Fitting a minibinder to a DUF7344 domain-containing protein

This site on a DUF7344 domain-containing protein poses a problem of mixed chemistry. Its helices present oily and aromatic side chains beside charged ones, and a binder has to cover the former without stranding the latter away from water or a polar partner.

The target sequence is: MNSDTTNAEQGSGDGSLPPNEIFDLLLNRRRRHALYFLSRRVGAVSIEELADGIAHREGTKRPDDRERISTGLHHIHLPKLVEAKVVTYDPATERVERLPACERLDPYLELAETDDLVHSPCPK

The starting binder, 66 residues long, is: SLRIRALLFLIELMEKYPGMSLSELREWVKNGGDKEAYEYFKDPEKSKEALEIILEFIDKLKERQN

Folding the sequences together gives this model.
Amino acid sequence: MNSDTTNAEQGSGDGSLPPNEIFDLLLNRRRRHALYFLSRRVGAVSIEELADGIAHREGTKRPDDRERISTGLHHIHLPKLVEAKVVTYDPATERVERLPACERLDPYLELAETDDLVHSPCPK
Amino acid sequence: SLRIRALLFLIELMEKYPGMSLSELREWVKNGGDKEAYEYFKDPEKSKEALEIILEFIDKLKERQN
Repeated sequence: MNSDTTNAEQGSGDGSLPPNEIFDLLLNRRRRHALYFLSRRVGAVSIEELADGIAHREGTKRPDDRERISTGLHHIHLPKLVEAKVVTYDPATERVERLPACERLDPYLELAETDDLVHSPCPK
Repeated sequence: SLRIRALLFLIELMEKYPGMSLSELREWVKNGGDKEAYEYFKDPEKSKEALEIILEFIDKLKERQN
């Protein structure tokens, strides 16, 4: 069975992130801000802490924005990050933590973060 | 932001040329990348600036992978 499988990722990625997955994960600005927040924390954080951190980095103070961010994390961003095996999510505690594979994103996140922090008025 | 677009373009190049090491990609960018950059950015000044940014990104990525 071994050689027939051709070993393409045998079900769980070996901590490797091919460029197309890196591209997809970095395409969304809110997802980048989530990753920036996680890169500065040790250990797991709650979804509410993550949503607060994203709201702070995006500079929004509206009450609805935190809830919208949390909803997007639950339904869009965390599923993508978990599927790529760069974070883990514990539904019992609602906490998120970086996995070792997430370190593959760090060089790219460092390159992107400078621009995201300086904040261009037009995000194009 | 030109830097984000340059980063995304670099990642697309890495997908297009998956067998290239970062050193090989750097040489490709220096020697032939301006044609694809012009096609991607559609602006000679942005293309030139983006290529400089991409070379910087490649160098930083090499530092972290070594």

Nothing here is measured in a lab; every structure and outcome is a computed prediction.

On the binder's first helix, Ile4, Leu7, Leu8, Ile11 and Met14 lie across a target surface that includes Pro19, Phe23, Tyr108, Leu111 and Ala112. Its fourth helix adds Phe57, Lys60, Leu61 and Arg64 around the target's Pro107 and Leu111. Each variant is compared with the template, meaning the best design so far, and its mutations carry forward only if it improves on that design.

How does Phe57Val change affinity for the target? The prediction is that it lowers it. Phe57 rests on the target's Leu111, and the smaller valine may leave that spot underfilled in this template. The variant cannot be placed reliably, so its new contacts are unknown.

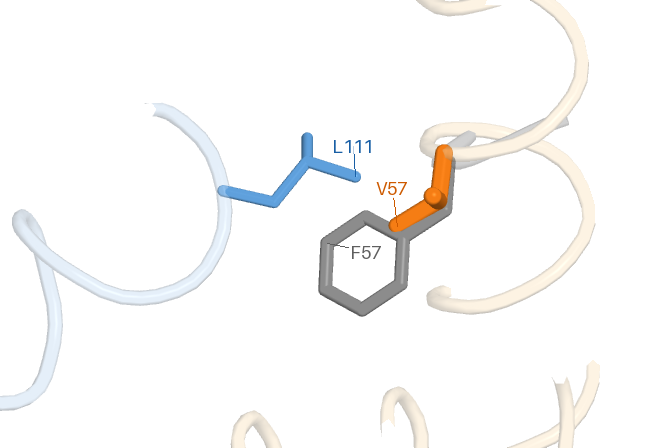
Phe57Val laid onto the template's pose beside the target's Leu111, with the old side chain gray, the new one orange and the target residue blue. Dashes in these pictures mark polar contacts in a single prediction; a bond that most other predictions lack is treated as absent in the text.

Does Ile4Met/Leu7Tyr/Arg64Asn make the binder stickier? No, it is modelled as less sticky, with no dependable binding position. Ile4 and Leu7 both meet the target's Ala112, where longer or bulkier replacements may crowd. Asparagine also cannot keep Arg64's salt bridge to the target's Glu110.

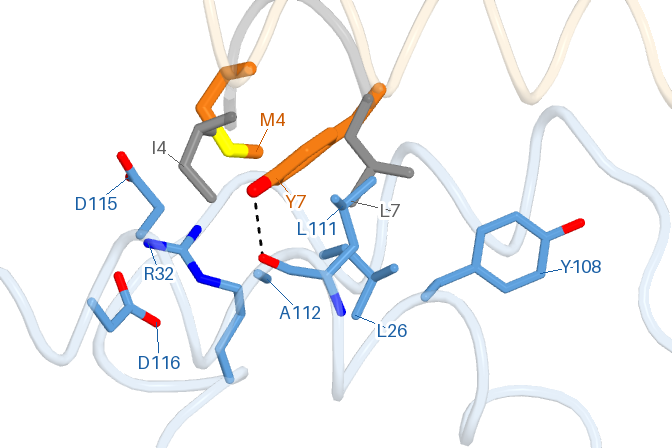
Leu7Tyr and Ile4Met near the target's Arg32, Tyr108, Leu111 and Ala112.

Is Arg64Gln likely to gain or lose affinity? Neither; predicted affinity roughly holds, and the template stays. Glutamine still leans on the target's Pro107 and replaces the salt bridge to Glu110 with a hydrogen bond, suggesting that the positive charge is dispensable.

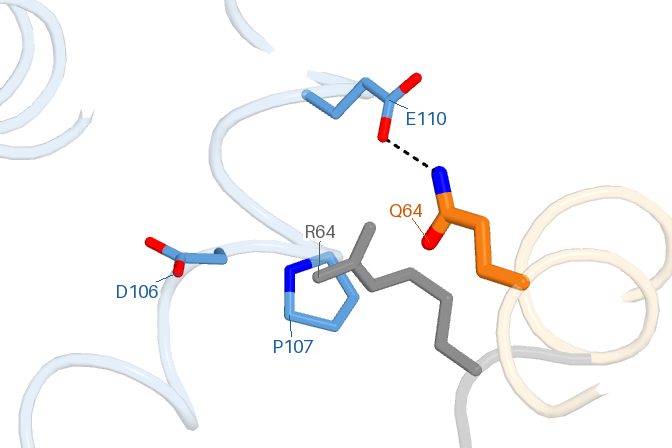
Arg64Gln beside the target's Asp106, Pro107 and Glu110.

Is Ser1Asn/Ile4Glu/Leu8Met enhancing, neutral or detrimental? Detrimental to predicted affinity, and the arrangement of the complex becomes uncertain. Ile4 sits against the target's Arg32, Ala112 and Asp115, so glutamate could suffer from partial burial beside another acid, though either companion mutation might contribute.

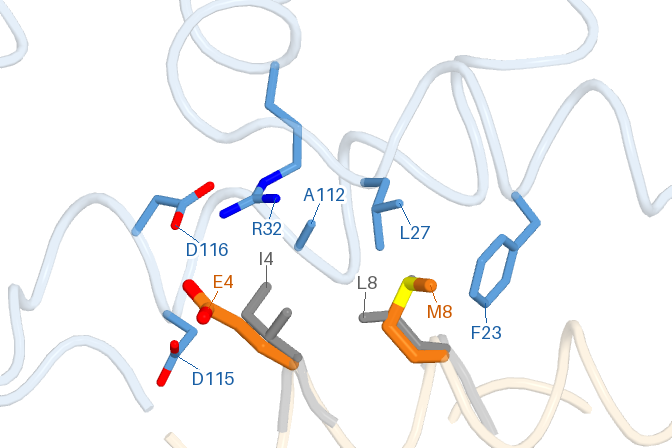
Ile4Glu and Leu8Met on the template's pose, near the target's Phe23, Leu27, Arg32 and Asp115.

What does Met14Gln/Phe57Val/Arg64Gln do to affinity? It is expected to fall, and no trustworthy complex emerges. Trimming Phe57 beside the target's Leu111 is already unfavorable alone, making it a plausible cause. The effect of changing Met14, which touches the target's Pro19 and Tyr108, cannot be separated out.

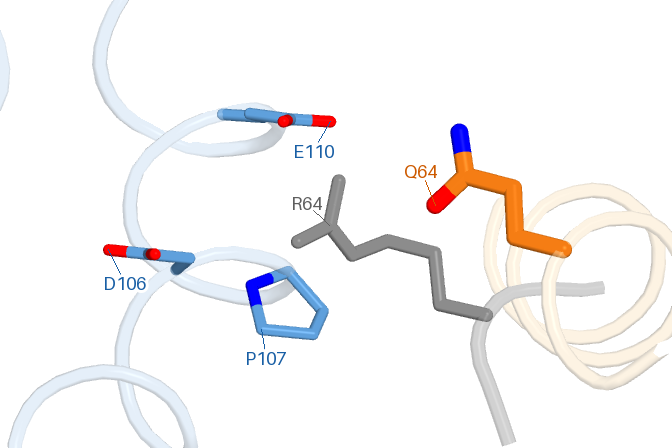
Arg64Gln on the template's pose, beside the target's Pro107 and Glu110.

Is the binder stickier with Met14Gln/Glu15Met/Arg64Gln? Yes, it is predicted to be stickier, and this becomes the template. Gln14 hydrogen bonds to the target's Tyr108, and Gln64 to its Glu110. Met15 gives up glutamate's hydrogen bond to the backbone of the target's Asn20 but spreads over Pro19, Asn20 and Phe23. Covering that largely nonpolar patch with an uncharged side chain plausibly helps, although the gain belongs to the set.

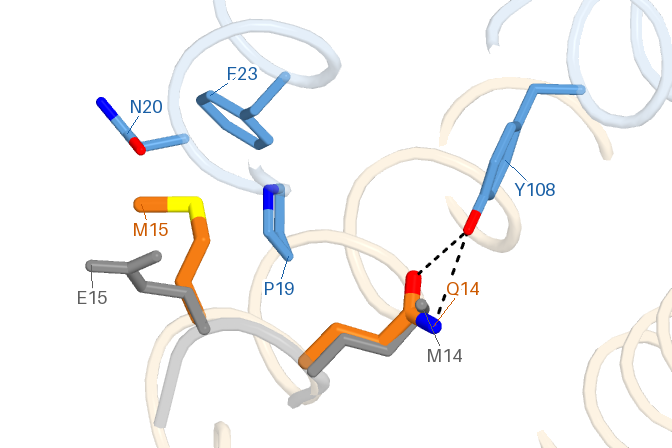
Glu15Met and Met14Gln with the target's Pro19, Asn20, Phe23 and Tyr108.

Should Arg3Lys/Ile4Val/Leu8Phe gain or lose affinity? It is predicted to lose a great deal, leaving the binder's placement unresolved. Leu8 nestles against the target's Phe23, Leu26 and Leu27, where a rigid ring may not fit. The other mutations shorten side chains that touch the target's Asp115.

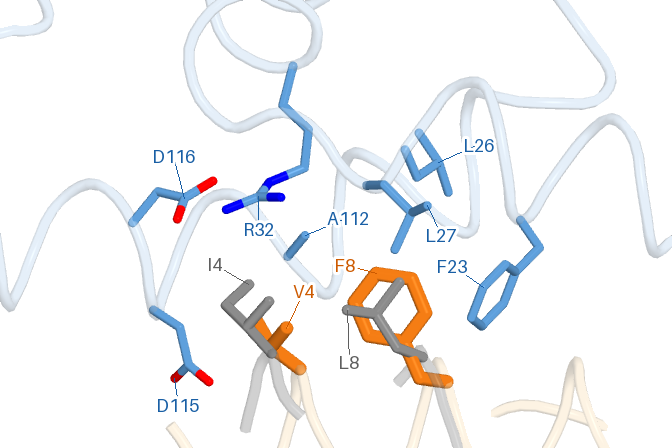
Ile4Val and Leu8Phe near the target's Phe23, Leu26, Leu27 and Asp115.

Does Ile4Leu/Leu61Ile/Gln64Asn enhance binding, harm it or leave it alone? It harms computed binding. Residue 4 keeps the target's Asp115 but loses Arg32 and Ala112, residue 61 loses Leu111, and the shorter Asn64 no longer hydrogen bonds to Glu110. The binder's Leu8 and Lys60 also lose contacts, while Ser1 picks up the target's His119. Even conservative swaps, taken together, appear to loosen the fit.

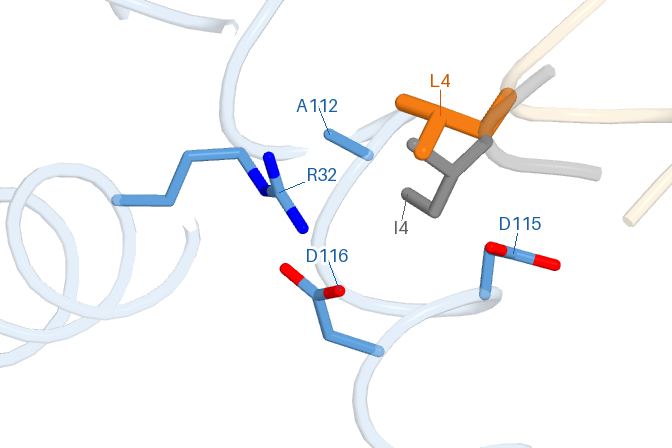
Ile4Leu among the target's Arg32, Ala112, Asp115 and Asp116.

How does Leu7Tyr/Leu8Phe/Gln14Glu affect affinity? Predicted affinity drops sharply, and no clear binding mode remains. Two aromatic rings replace leucines that fit against the target's Tyr108 and Phe23, possibly crowding the helix away, while the hydrogen bonding Gln14 becomes an acid.

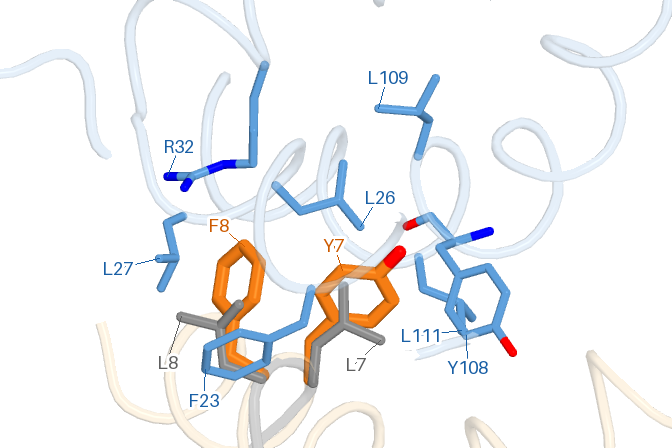
Leu8Phe and Leu7Tyr on the template's pose, near the target's Phe23, Leu27, Tyr108 and Leu111.

Does Ile4Thr/Leu8Tyr/Leu61Ile give a stickier binder? No, it is modelled as far less sticky, and its position is uncertain. Threonine offers less nonpolar surface to the target's Ala112, and tyrosine brings bulk and a hydroxyl to its Phe23, Leu26 and Leu27. Either could hurt, as could reshaping Leu61.

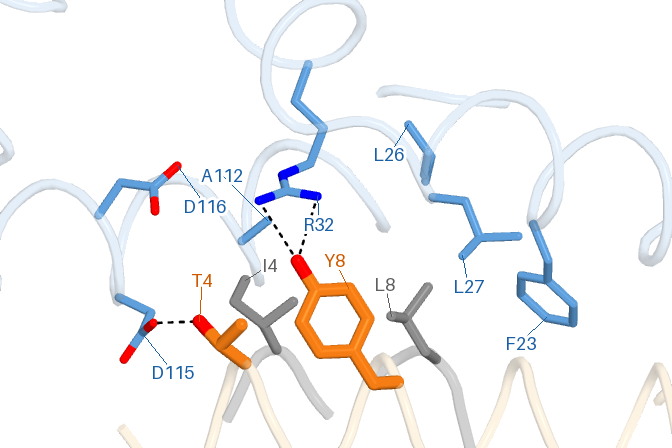
Leu8Tyr and Ile4Thr near the target's Phe23, Leu27, Arg32 and Ala112.

Is Leu8Glu/Gln14Arg/Leu61Ile likely to gain or lose affinity? A large loss is predicted, without a reliable structure to inspect. Putting a charge where Leu8 meets the target's oily side chains is probably costly, and arginine may not reproduce Gln14's hydrogen bond to the target's Tyr108.

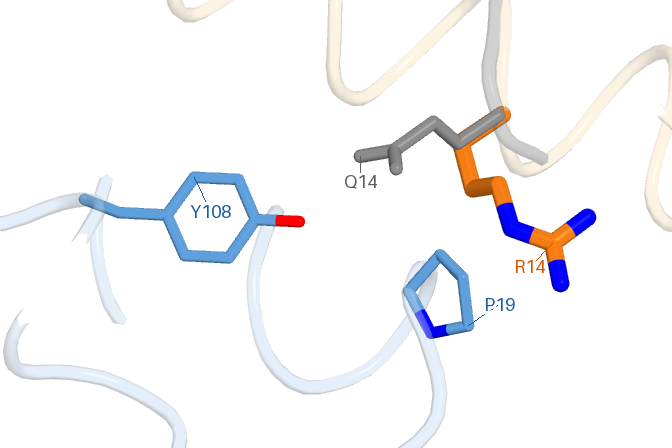
Gln14Arg on the template's pose, beside the target's Pro19 and Tyr108.

Is Leu7Ile/Leu8Met/Gln14Phe helpful, neutral or detrimental? Strongly detrimental in the prediction, which settles on no convincing complex. Positions 7 and 8 stay hydrophobic but change shape, and phenylalanine removes the amide that bonds to the target's Tyr108. Greasiness alone seems insufficient.

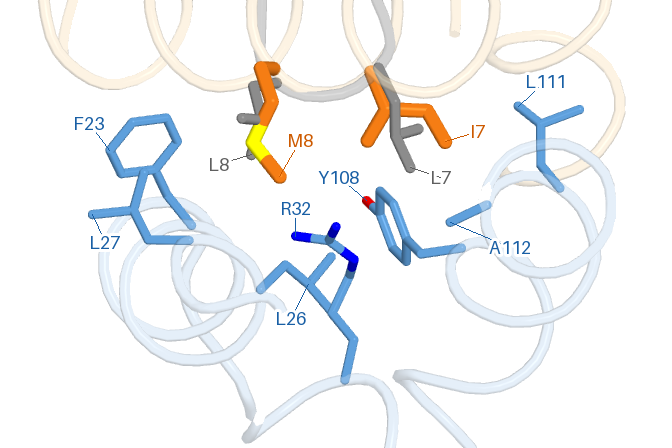
Leu7Ile and Leu8Met near the target's Phe23, Leu26, Tyr108 and Leu111.

How does Leu8Val/Gly32Ser/Glu45Asp change affinity? It lowers computed affinity greatly and leaves the docking in doubt. Valine has less reach toward the target's Leu26 and Leu27. The binder's Gly32 and Glu45 have no lasting target contacts but could influence its fold, so the contacts do not identify a cause.

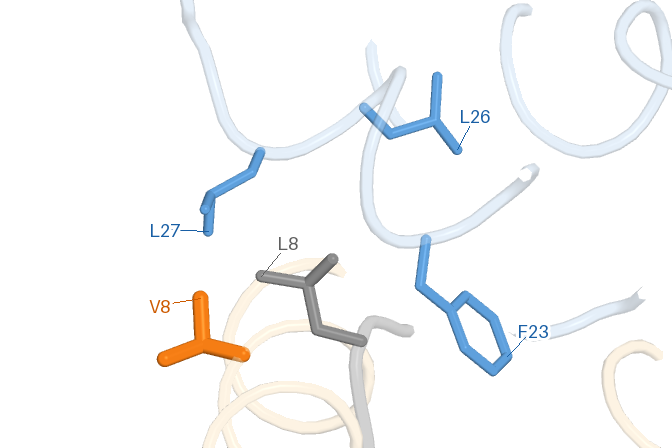
Leu8Val beside the target's Phe23, Leu26 and Leu27.

Does Arg3Lys/Leu8Arg/Gln14Val make the binder stickier? No, it is expected to be much less sticky, with no credible placement. Arginine brings charge to the nonpolar patch around the target's Phe23, and valine's side chain cannot hydrogen bond to Tyr108. Both are plausible liabilities.

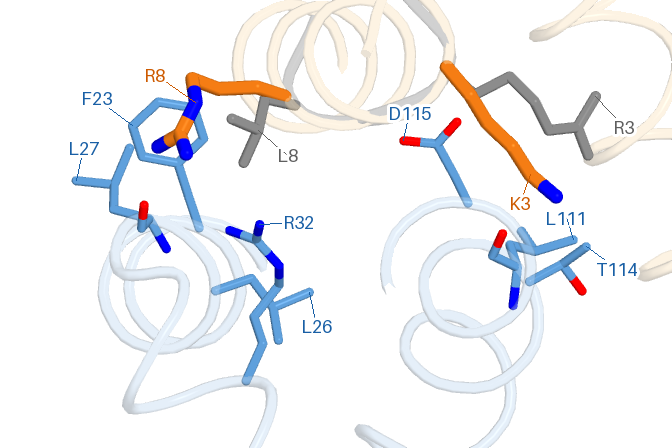
Leu8Arg and Arg3Lys on the template's pose, near the target's Phe23, Leu27 and Asp115.

Should Ile11Leu/Phe57Val/Gln65Glu gain or lose affinity? It is predicted to gain, and all three mutations enter the template. Leu11 keeps the target's Pro19, Phe23 and Tyr108 and also reaches Ile22. Val57 touches the target's Tyr108 as well as Leu111, while Glu65 makes no persistent contact. The binder's Arg3 gains contacts, including a backbone hydrogen bond to the target's Asp115, as Ile4, Leu8 and Lys60 shed some. Phe57Val is unfavorable alone in the starting design, so a subtly different seating may accommodate it here.

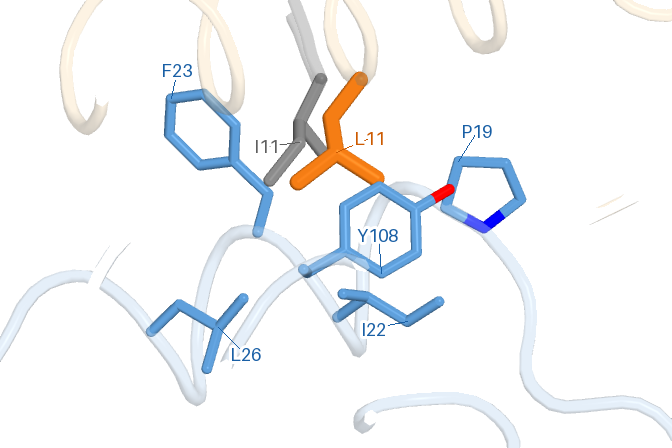
Ile11Leu among the target's Pro19, Ile22, Phe23 and Tyr108.

Is Ser1Arg/Met15Phe/Leu61Met enhancing, neutral or detrimental? Highly detrimental to modelled affinity, with no well-defined complex. Ser1 only grazes the target's Asp115, whereas Met15 covers its Pro19 and Phe23 and Leu61 its Pro107 and Tyr108. Disturbed packing at those two positions is one possible explanation.

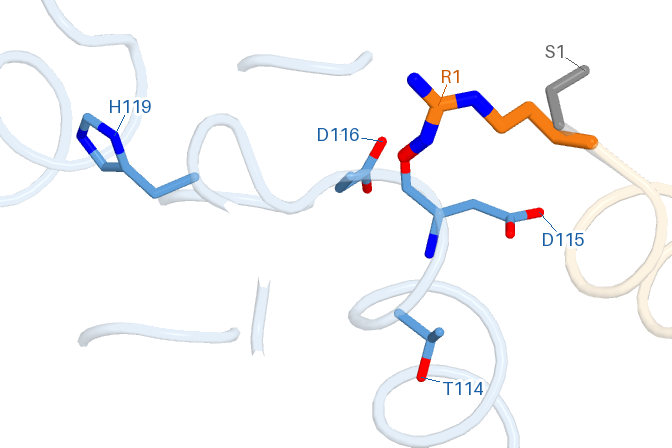
Ser1Arg near the target's Thr114, Asp115, Asp116 and His119.

What does Arg3Ser/Leu11Tyr/Gln14Trp do to affinity? A steep fall is predicted, and the binder has no assured position. Leu11 and Gln14 both meet the target's Pro19 and Tyr108, where two large rings probably lack room. Serine also has little of Arg3's reach along the target's Leu111 and Thr114.

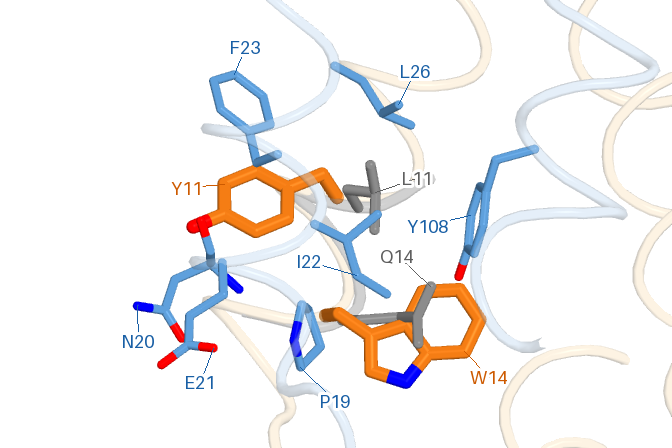
Leu11Tyr and Gln14Trp on the template's pose, near the target's Pro19, Ile22, Phe23 and Tyr108.

Does Ala6Val make the binder stickier? Yes, it is predicted to be much stickier, and valine joins the template. Alanine has no consistent target contact, but valine reaches the target's Leu111, and the binder's Val57 picks up Pro107. This mutation earns the credit alone, probably by filling a gap beside a hydrophobic side chain.

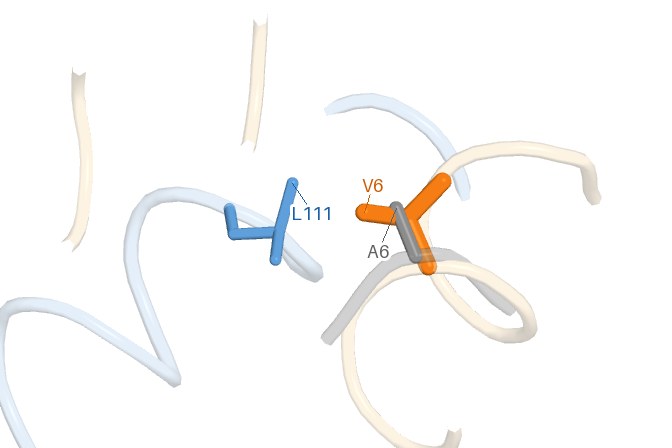
Ala6Val beside the target's Leu111, with the old binder laid onto the new pose.

Is Leu2Phe/Leu8Val/Ile53Leu likely to gain or lose affinity? A gain is predicted, and the mutations are kept. Phe2 retains a backbone hydrogen bond to the target's Asp115, Leu53 stays on Leu111, and Val8 keeps Phe23 but loses Leu27. Those contacts hardly explain the gain. Adjustments elsewhere may matter: despite some other losses, the binder's Arg3 now hydrogen bonds to the backbone of the target's Leu111, Val57 meets Tyr108 and Leu61 reaches Arg104. Leu8Val, earlier part of a large loss, is tolerated in this setting.

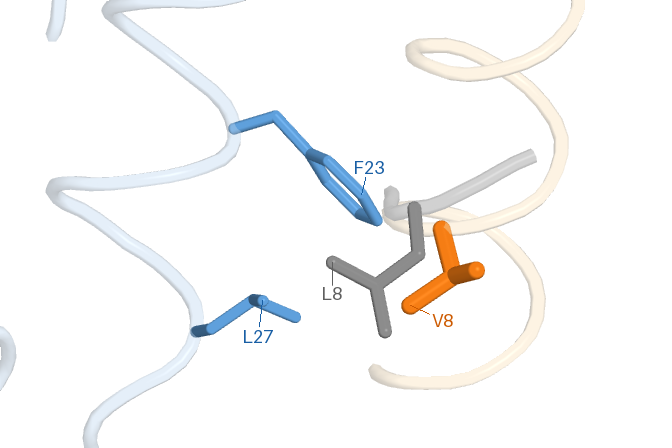
Leu8Val beside the target's Phe23 and Leu27.

That variant is the best design overall, with a confidently modelled interface and a predicted standing far above the start. Its sequence is: SFRIRVLVFLLELQMKYPGMSLSELREWVKNGGDKEAYEYFKDPEKSKEALELILEVIDKLKEQEN

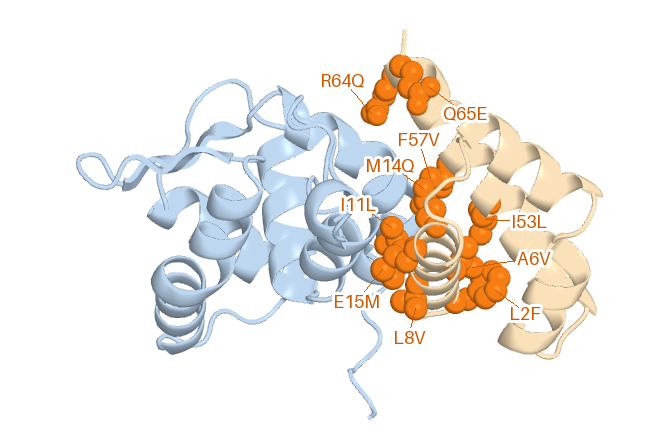
The whole final complex, with the target pale blue, the binder pale orange and side chains that differ from the start as orange spheres.

The predictions favor a binder that surrounds the target's Tyr108 and Leu111 with moderately sized aliphatic side chains. Val6, Leu7 and Leu10 do this from the first helix, and Leu53, Val57 and Leu61 from the fourth, with Val6 the only gain shown in isolation. The binder's Val8, Leu11 and Met15 extend the nonpolar cover to the target's Phe23, and Ile4 to its Ala112. Valine at 8 or 57 appears to depend on the surrounding sequence.

At the edges, the favored design supplies polar partners: the backbone of its first residues for the target's Asp115, Gln14 for Tyr108, Gln64 for the backbone of Glu103, and Lys60 and Glu65 for salt bridges with Glu110 and Arg104. The predictions argue against aromatic rings at binder positions 7, 8 and 11, charge at 8, polar side chains at 4, and replacing Gln14, although each of these cautions comes from mutations made in combination.